# Substitutions in a nanobody against a halobacterial zinc finger protein

The target was the small CPxCG-related zinc finger protein from Halobacteria.

Target sequence: MVERTYRCSNCLDNTVSRGFDVSHLSVTCGDCGEFARFVNDDVFEQYRAFEEAPPDHLEWDRLDRAEKFMISDQVVREGRSIEDFEITEA

Starting nanobody, numbered sequentially along the chain: QLQLVETGGGLVKPGGSLRLSCVVSGFIVNDYSMAWVRQAPGKELEWVSTISVDKGTIYYEDSVRGRFTISTDNAKNTLYLQMSSLKPEDTAVYYCARVITVKPKGEPAENPWGQGTQVTVSS

Predicted starting complex, target first:
């Protein structure tokens, strides 16, 4: 079995381990108490990289955290280019 | 899959109150900015209020500020709009929406819509 680590996207501290490989899962976090998305560590590391060097063509600081994780997920797990994303004003 | 269900509308007299609910499935309500919008008969959609729990921000359209309160209950995955001091011009179908700020190029924004809930304010 291949074990993967998932990190609470609310507090960014707590992790859980599972024997499957997906982008995320949802559980109540034992540390912050919130029902939260736990993201795969590879998604989290890509998210951290974008936090430190935000894409210029996106208004990164205006995005919801879930949107930042969605972009990070598609970049690291689906091989999508960051240049394939654009701001919507809807 | 993704689903938004609005409830709580009805007929009220001017000055009355209603609480609208939007039960969400398919995503966690507090992960996204969420909004209420409304559409009066024969008019275009009008933005009412937005909440971002993640950013700790709440915004209201000027005509509802001080009368409406947006909130969430993450345990029930539900968005609320508390409406008070209702006026005839508040008559509309009210919809909740997930606010999408970013999307892949060449693709439409994915934006699930519920059926809405009718609010009628009549003397």
């Amino acid at each position: 079995m291949v074990e993967r680590t998932y990190r609470c996207s609310n507090c960014l501290d707590n992790t859980v381990s599972r024997g499957f490989d997906v982008s995320h899962l949802s559980v109540t976090c034992g540390d912050c108490g919130e029902f939260a998305r736990f993201v795969n560590d590879d998604v989290f590391e890509q998210y951290r990289a974008f936090e430190e060097a935000p894409p210029d063509h996106l208004e990164w600081d205006r995005l919801d955290r879930a949107e930042k994780f969605m972009i990070s997920d598609q970049v690291v797990r689906e091989g999508r280019s960051i240049e394939d994303f654009e701001i919507t004003e809807a | 899959q993704l689903q938004l269900v609005e409830t709580g509308g009805g007929l009220v007299k001017p000055g009355g109150s209603l609480r609208l609910s939007c039960v969400v499935s398919g995503f966690i309500v507090n992960d996204y900015s969420m909004a209420w919008v409304r559409q009066a008969p024969g008019k275009e959609l009008e933005w009412v209020s937005t909440i971002s729990v993640d950013k700790g921000t709440i915004y209201y359209e000027d005509s509802v500020r001080g009368r409406f309160t947006i909130s969430t209950d993450n345990a029930k995955n539900t968005l609320y709009l508390q409406m008070s001091s209702l006026k005839p011009e508040d008559t509309a179908v009210y919809y909740c929406a997930r606010v999408i700020t970013v999307k892949p190029k060449g693709e439409p924004a994915e934006n699930p819509w519920g059926q809405g809930t009718q609010v009628t304010v009549s003397s």

All structures and binding outcomes here were computed, and none was measured in the laboratory.

## Candidate 1: S33→Q, V99→T and P104→L

Combining S33→Q in CDR1 with V99→T and P104→L in CDR3 was predicted to make binding far worse, so the starting design remained the running best. Binder S33 had hydrogen-bonded to target D64, binder V99 had grazed target D64 and E67, and binder P104 had rested against target R80 and F85. The variant could not be placed reliably on the target. Glutamine may have been too long to replace serine's hydrogen bond, but any of the three substitutions could have been responsible.

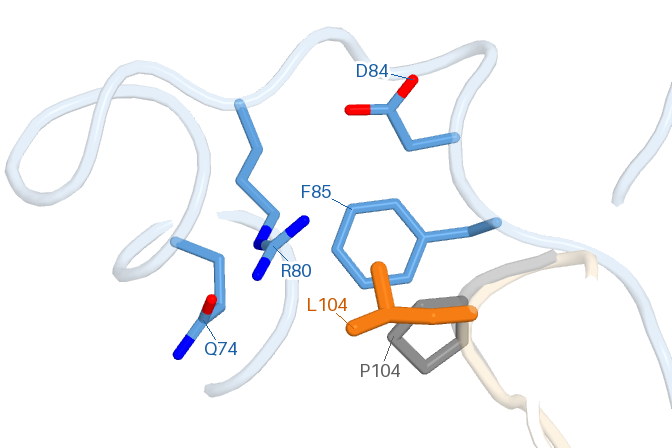
P104→L near target Q74, R80, D84 and F85, with the old side chain in gray, the new one in orange and target residues in blue. These views use one predicted model apiece and draw its polar contacts as dashes; only those that persist from model to model count as bonds in the text.

## Candidate 2: S52→V, K105→R and G106→Y

With S52→V in CDR2 and K105→R and G106→Y in CDR3, the nanobody greatly underperformed the running best in silico and was set aside. Binder K105 had hydrogen-bonded to the backbone of target E83 and D84, while binder S52 and G106 had only brushed target D64 and E86, respectively. No dependable complex emerged. Replacing a flexible glycine with bulky tyrosine might have distorted the loop, although that substitution was never tested alone.

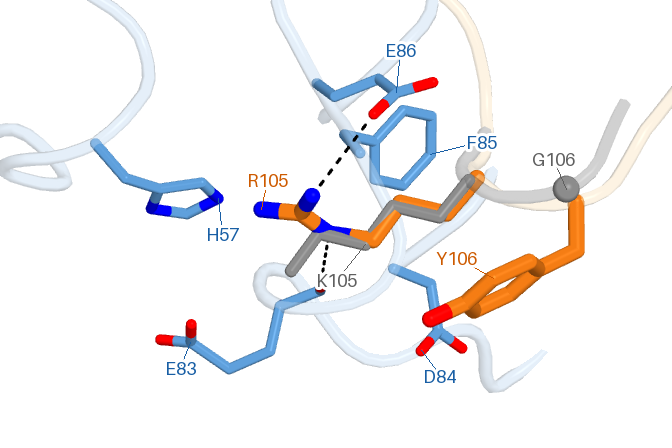
K105→R and G106→Y with target H57, E83, D84, F85 and E86.

## Candidate 3: D54→E, I100→R and T101→E

Together, D54→E in CDR2 and I100→R and T101→E in CDR3 were expected to enhance affinity, and all three entered the running best. Binder I100 had offered a backbone hydrogen bond to target T88. Arginine instead formed salt bridges with target D64 and E67, hydrogen-bonded to the backbone of target R62, and lay against target L63, I87 and E89. A long, positive side chain suited this acidic patch and plausibly drove the gain, though its share was not isolated.

There were also losses. Binder E101 kept the backbone pairing with target T88 but gave up threonine's contacts with target L63 and E67. Binder E54 still bonded to the backbone of target R65 but traded the salt bridge for packing. Binder I28 and D31 also loosened their contact with the target.

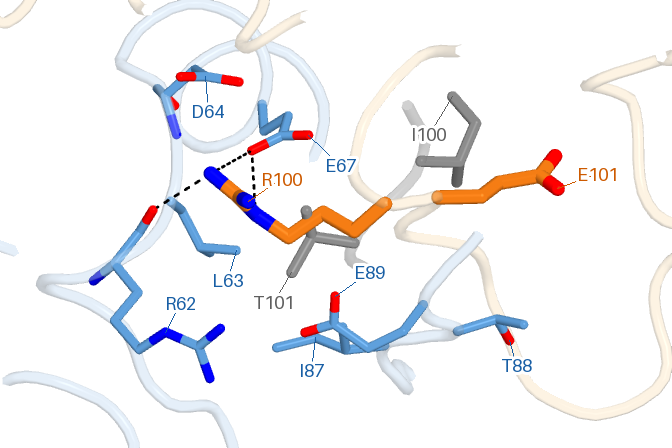
I100→R and T101→E among target R62, L63, D64, E67, I87, T88 and E89.

## Candidate 4: V99→Y

On its own, V99→Y in CDR3 outperformed the running best in silico and was carried forward. Valine had been held by a backbone hydrogen bond to target A90. Tyrosine preserved it, added a hydrogen bond to target E89, and settled against both residues, while binder E54 gained contact with target D64. The larger side chain probably helped by covering the end of the target's last strand.

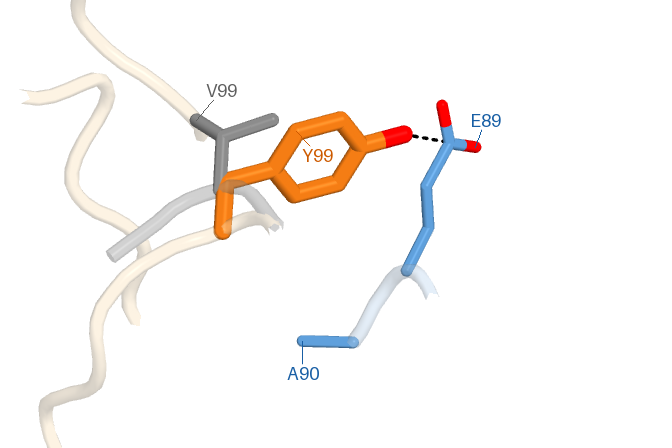
V99→Y beside target E89 and A90.

## Candidate 5: P104→M

The CDR3 substitution P104→M left predicted affinity about the same, and the running best kept proline. Methionine reproduced proline's contacts with target R80 and F85 and also reached target D84. The rigid ring was apparently dispensable, but the extra contact brought no clear benefit.

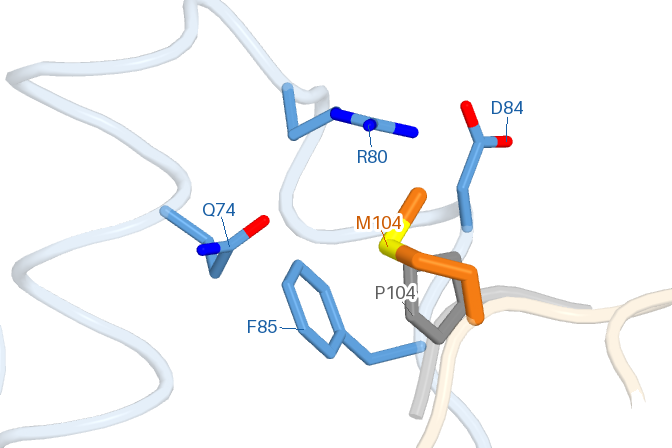
P104→M with target Q74, R80, D84 and F85.

## Candidate 6: Y99→R, V102→Y and E107→D

The CDR3 substitutions Y99→R, V102→Y and E107→D were expected to reduce affinity sharply and were dropped. In the running best, binder Y99 had covered target E89 and A90, binder V102 had nestled among target E67, I71 and I87, and binder E107 had formed a salt bridge with target R80. The variant's position on the target was uncertain. One possibility was that tyrosine overfilled the partly hydrophobic site that had held valine.

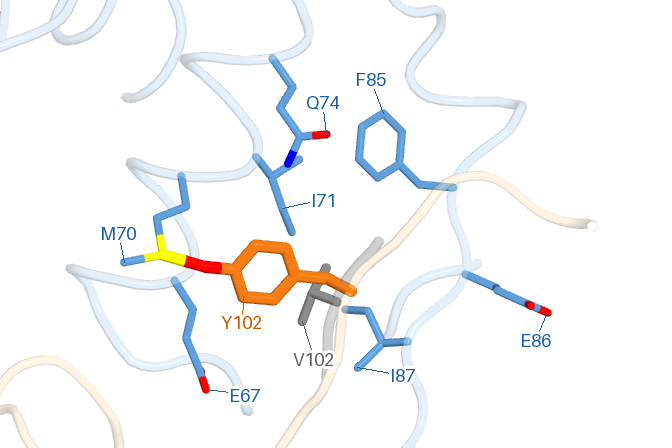
V102→Y among target E67, M70, I71, Q74, F85 and I87.

## Candidate 7: S33→T and K105→R

A candidate carrying S33→T in CDR1 and K105→R in CDR3 was predicted to bind better and became the running best. Threonine retained serine's hydrogen bonds to target D64. Arginine kept lysine's bonds to the backbone of target E83 and D84 and added a salt bridge with target E86, while binder E54 lost its packing against target D64.

Arginine's broad charged group may have suited the acidic strand, or threonine's branch may have steadied CDR1. Either way, K105→R had also appeared in candidate 2, which suggested that the trouble there came from its companions or its context.

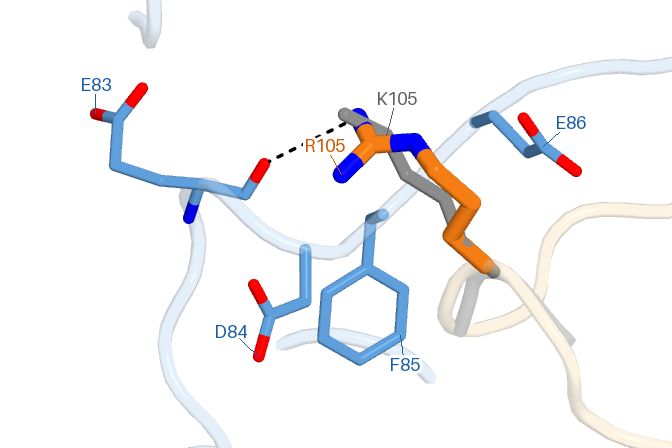
K105→R alongside target E83, D84, F85 and E86.

## Candidate 8: R98→S

At the base of CDR3, R98→S was expected to hurt binding and was not kept. Arginine and serine both made only glancing contact with target A90, so the contacts did not explain the loss.

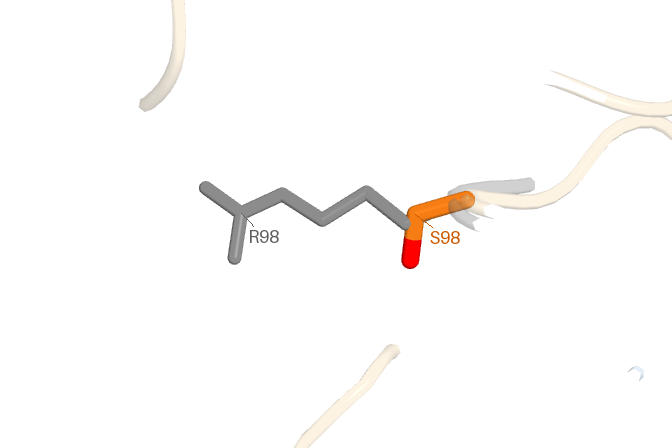
R98→S, with no target residue close enough to be drawn.

## Candidate 9: R98→Y

At the same position, R98→Y underperformed by a wide margin in silico, leaving the running best unchanged. Tyrosine also merely skimmed target A90, and binder R100 even gained contact with target E89. Since both a small and a large replacement fared poorly, binder R98 may have supported the loop's shape or supplied useful positive charge near an acidic target.

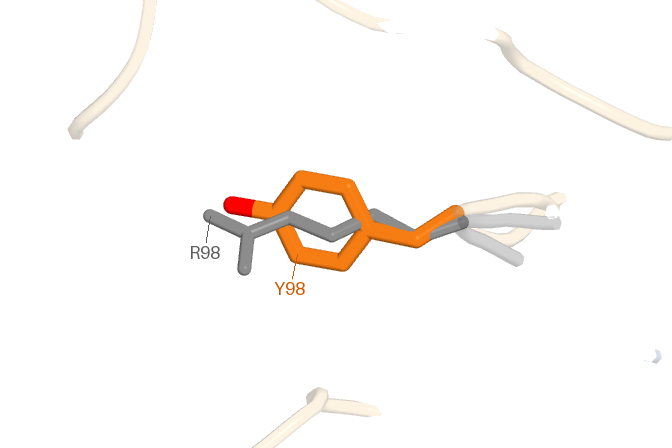
R98→Y, with no target residue near enough to appear.

## Candidate 10: E101→I and R105→K

Pairing E101→I with the reversion R105→K in CDR3 was expected to reduce affinity, and neither was adopted. Isoleucine maintained the backbone bond to target T88. Lysine touched target F85 but lacked arginine's salt bridge with target E86. That loss was a possible cause, though isoleucine could also have contributed. New contacts from binder R100 and V102 to target E89 and M70, respectively, did not compensate.

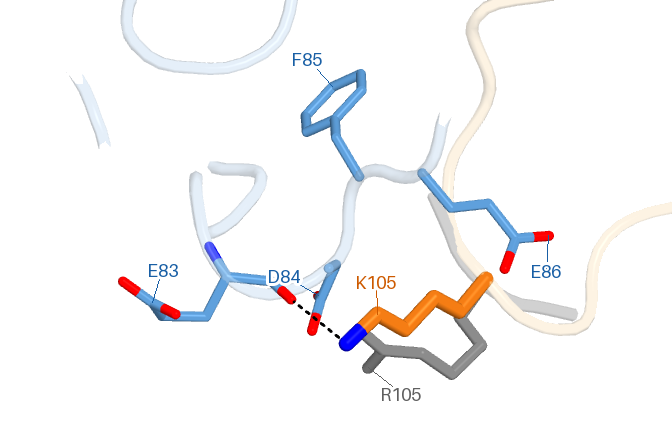
R105→K alongside target E83, D84, F85 and E86.

## Candidate 11: T33→A

With only T33→A in CDR1, the nanobody was predicted to bind far worse, so threonine stayed. Alanine kept the backbone hydrogen bond to target D64 but had no hydroxyl to make the side-chain bond. Elsewhere, binder E54 moved against target D64, and binder K55 came near the similarly charged target K68. The size of the loss suggested that the hydroxyl was an important anchor.

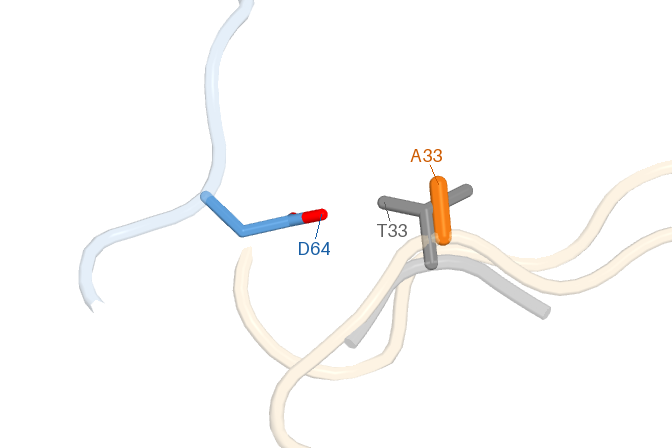
T33→A next to target D64.

## Candidate 12: G26→Q and Y99→F

Introducing G26→Q in CDR1 and Y99→F in CDR3 made little difference in silico, and the running best stood. Binder position 26 had no lasting target contact before or after. Phenylalanine lost tyrosine's hydrogen bond to target E89 but still leaned on that residue and paired with the backbone of target A90. Unless the substitutions offset each other, the ring mattered more here than its hydroxyl.

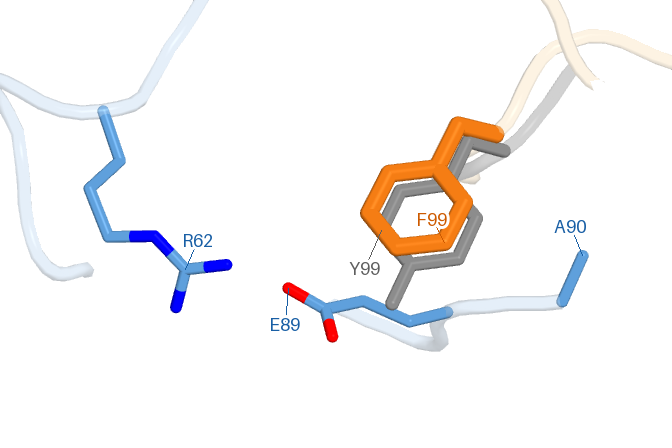
Y99→F with target R62, E89 and A90.

## Candidate 13: I28→M, D31→N and K103→W

The set of I28→M and D31→N in CDR1 and K103→W in CDR3 was expected to hurt badly and was discarded. Binder I28 and D31 had made only marginal contacts, whereas binder K103 had held target E86 through a backbone hydrogen bond and a salt bridge. Bulky, uncharged tryptophan could not supply that bridge, making it a natural suspect, but there was no trustworthy model of the complex to check.

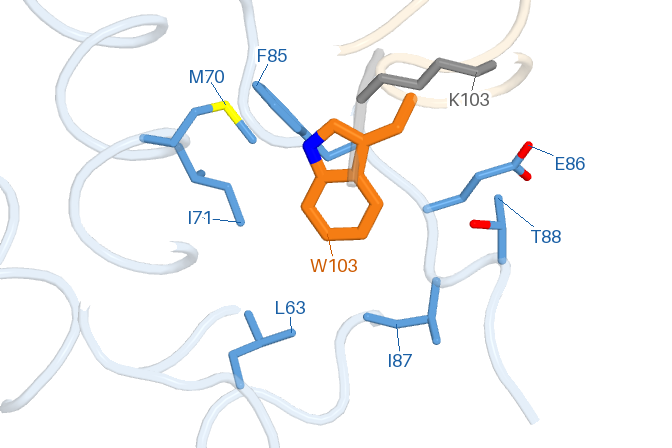
K103→W with target L63, M70, I71 and F85 through T88.

## Candidate 14: Y99→D and E101→K

Predicted binding became far worse with Y99→D and E101→K in CDR3, and both were rejected. Aspartate lost tyrosine's hold on target E89 and A90 and sat at the fringe of target D64 and E67. Lysine kept the bond to target T88, contacted target L63 and E67, and formed a salt bridge with target D64.

The wider interface shifted too. Binder K55 and R100 lost contacts with target R62, and binder Y32 with target E67, while binder I28 and N74 gained contacts around target E34 to A36. An aspartate among acidic neighbors, or a lysine competing with binder R100, might have driven this rearrangement.

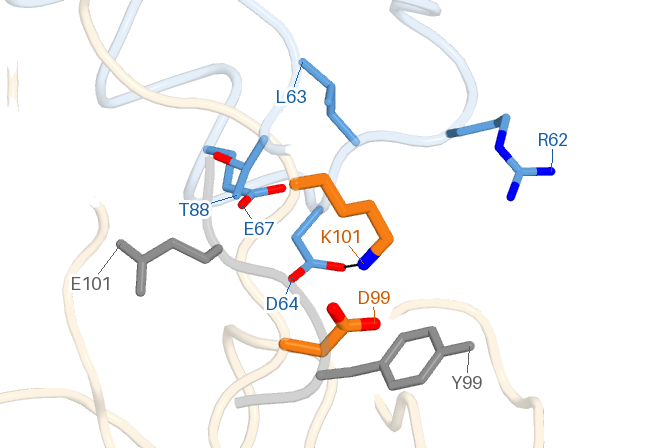
E101→K and Y99→D near target R62, L63, D64, E67 and T88, with the old binder laid onto the new pose.

## Candidate 15: D31→E, R105→K and E107→D

The conservative substitutions D31→E in CDR1 and R105→K and E107→D in CDR3 roughly matched the running best in silico and were not carried forward. Binder E31 remained peripheral, and binder D107 preserved the salt bridge with target R80. Lysine kept the backbone pairing with target D84 but lost the bond to target E83 and the bridge to target E86. That bridge therefore seemed dispensable in this combination, a reason for caution in using it to explain candidates 7 and 10.

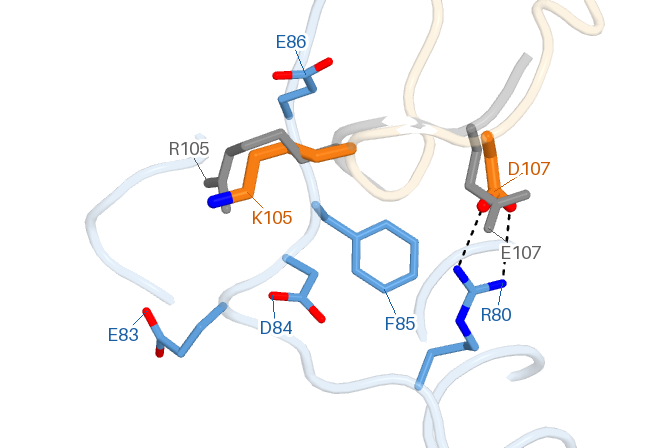
R105→K and E107→D with target R80 and E83 through E86.

## Candidate 16: T33→V, Y99→R and E101→L

A large drop in affinity was predicted for T33→V in CDR1 with Y99→R and E101→L in CDR3, so none was retained. The variant had no convincing placement from which to read contacts. Valine lacked the hydroxyl that had bonded to target D64, and arginine removed the ring beside target E89, so either could have mattered. Binder E101 had engaged target T88 through its backbone, leaving leucine's effect unclear.

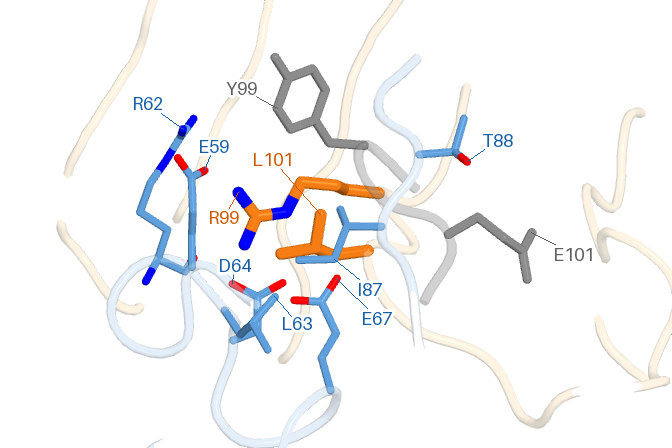
E101→L and Y99→R near target R62, L63, D64, E67, I87 and T88, with the variant laid onto the earlier design's pose.

## Candidate 17: E54→L

In CDR2, E54→L underperformed the running best in silico and was not adopted. Glutamate had lain against target R65 and hydrogen-bonded to its backbone, despite the nearby negative charge of target D64. Leucine made no persistent contact. Binder K55 exchanged packing against target R62 for a bond to its backbone, and binder Y99 gained packing with target A90. Losing the hold on target R65 apparently cost more than relieving the repulsion gained.

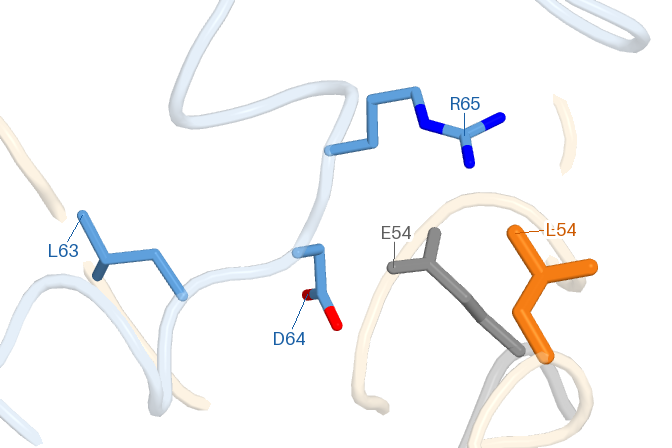
E54→L near target L63, D64 and R65.

## The overall best design

Candidate 7 was the overall best, carrying S33→T, D54→E, V99→Y, I100→R, T101→E and K105→R. It was predicted to bind far better than the starting nanobody, and its interface was modelled with confidence.

Final sequence: QLQLVETGGGLVKPGGSLRLSCVVSGFIVNDYTMAWVRQAPGKELEWVSTISVEKGTIYYEDSVRGRFTISTDNAKNTLYLQMSSLKPEDTAVYYCARYREVKPRGEPAENPWGQGTQVTVSS

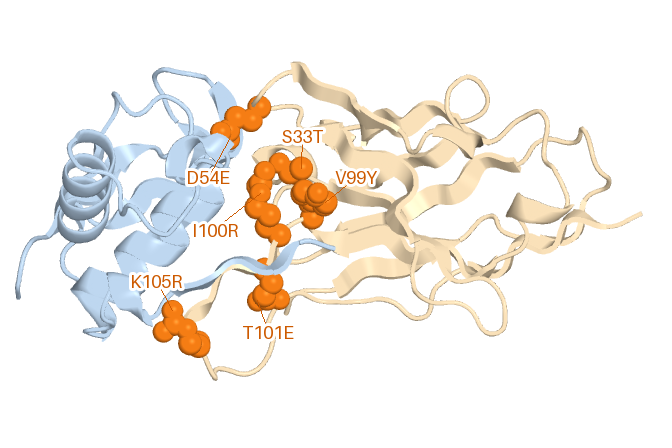
The whole final complex, with the target in pale blue, the binder in pale orange and side chains that differ from the start as orange spheres.

## What this target wants from a binder

The predictions favored a CDR3 running along the target's last strand, with binder positions 99, 101, 103 and 105 pairing with the backbone of target A90, T88, E86 and D84. Along this loop they favored an aromatic ring at 99 and compact valine at 102, and accepted proline or methionine at 104. The preferred design also matched charges: binder R100 met target D64 and E67, binder K103 and R105 met target E86, and an acid at binder 107 met target R80. Most of these positions were changed only in combination, so their individual weights remained uncertain.

Elsewhere on the binder, the predictions favored a small hydroxyl side chain at 33 for target D64, glutamate over leucine at 54 for target R65, and arginine at 98 despite its scant contact. They argued against removing that hydroxyl or that arginine and, less certainly, against charged residues at binder 99 or bulky aromatics at binder 102, 103 and 106.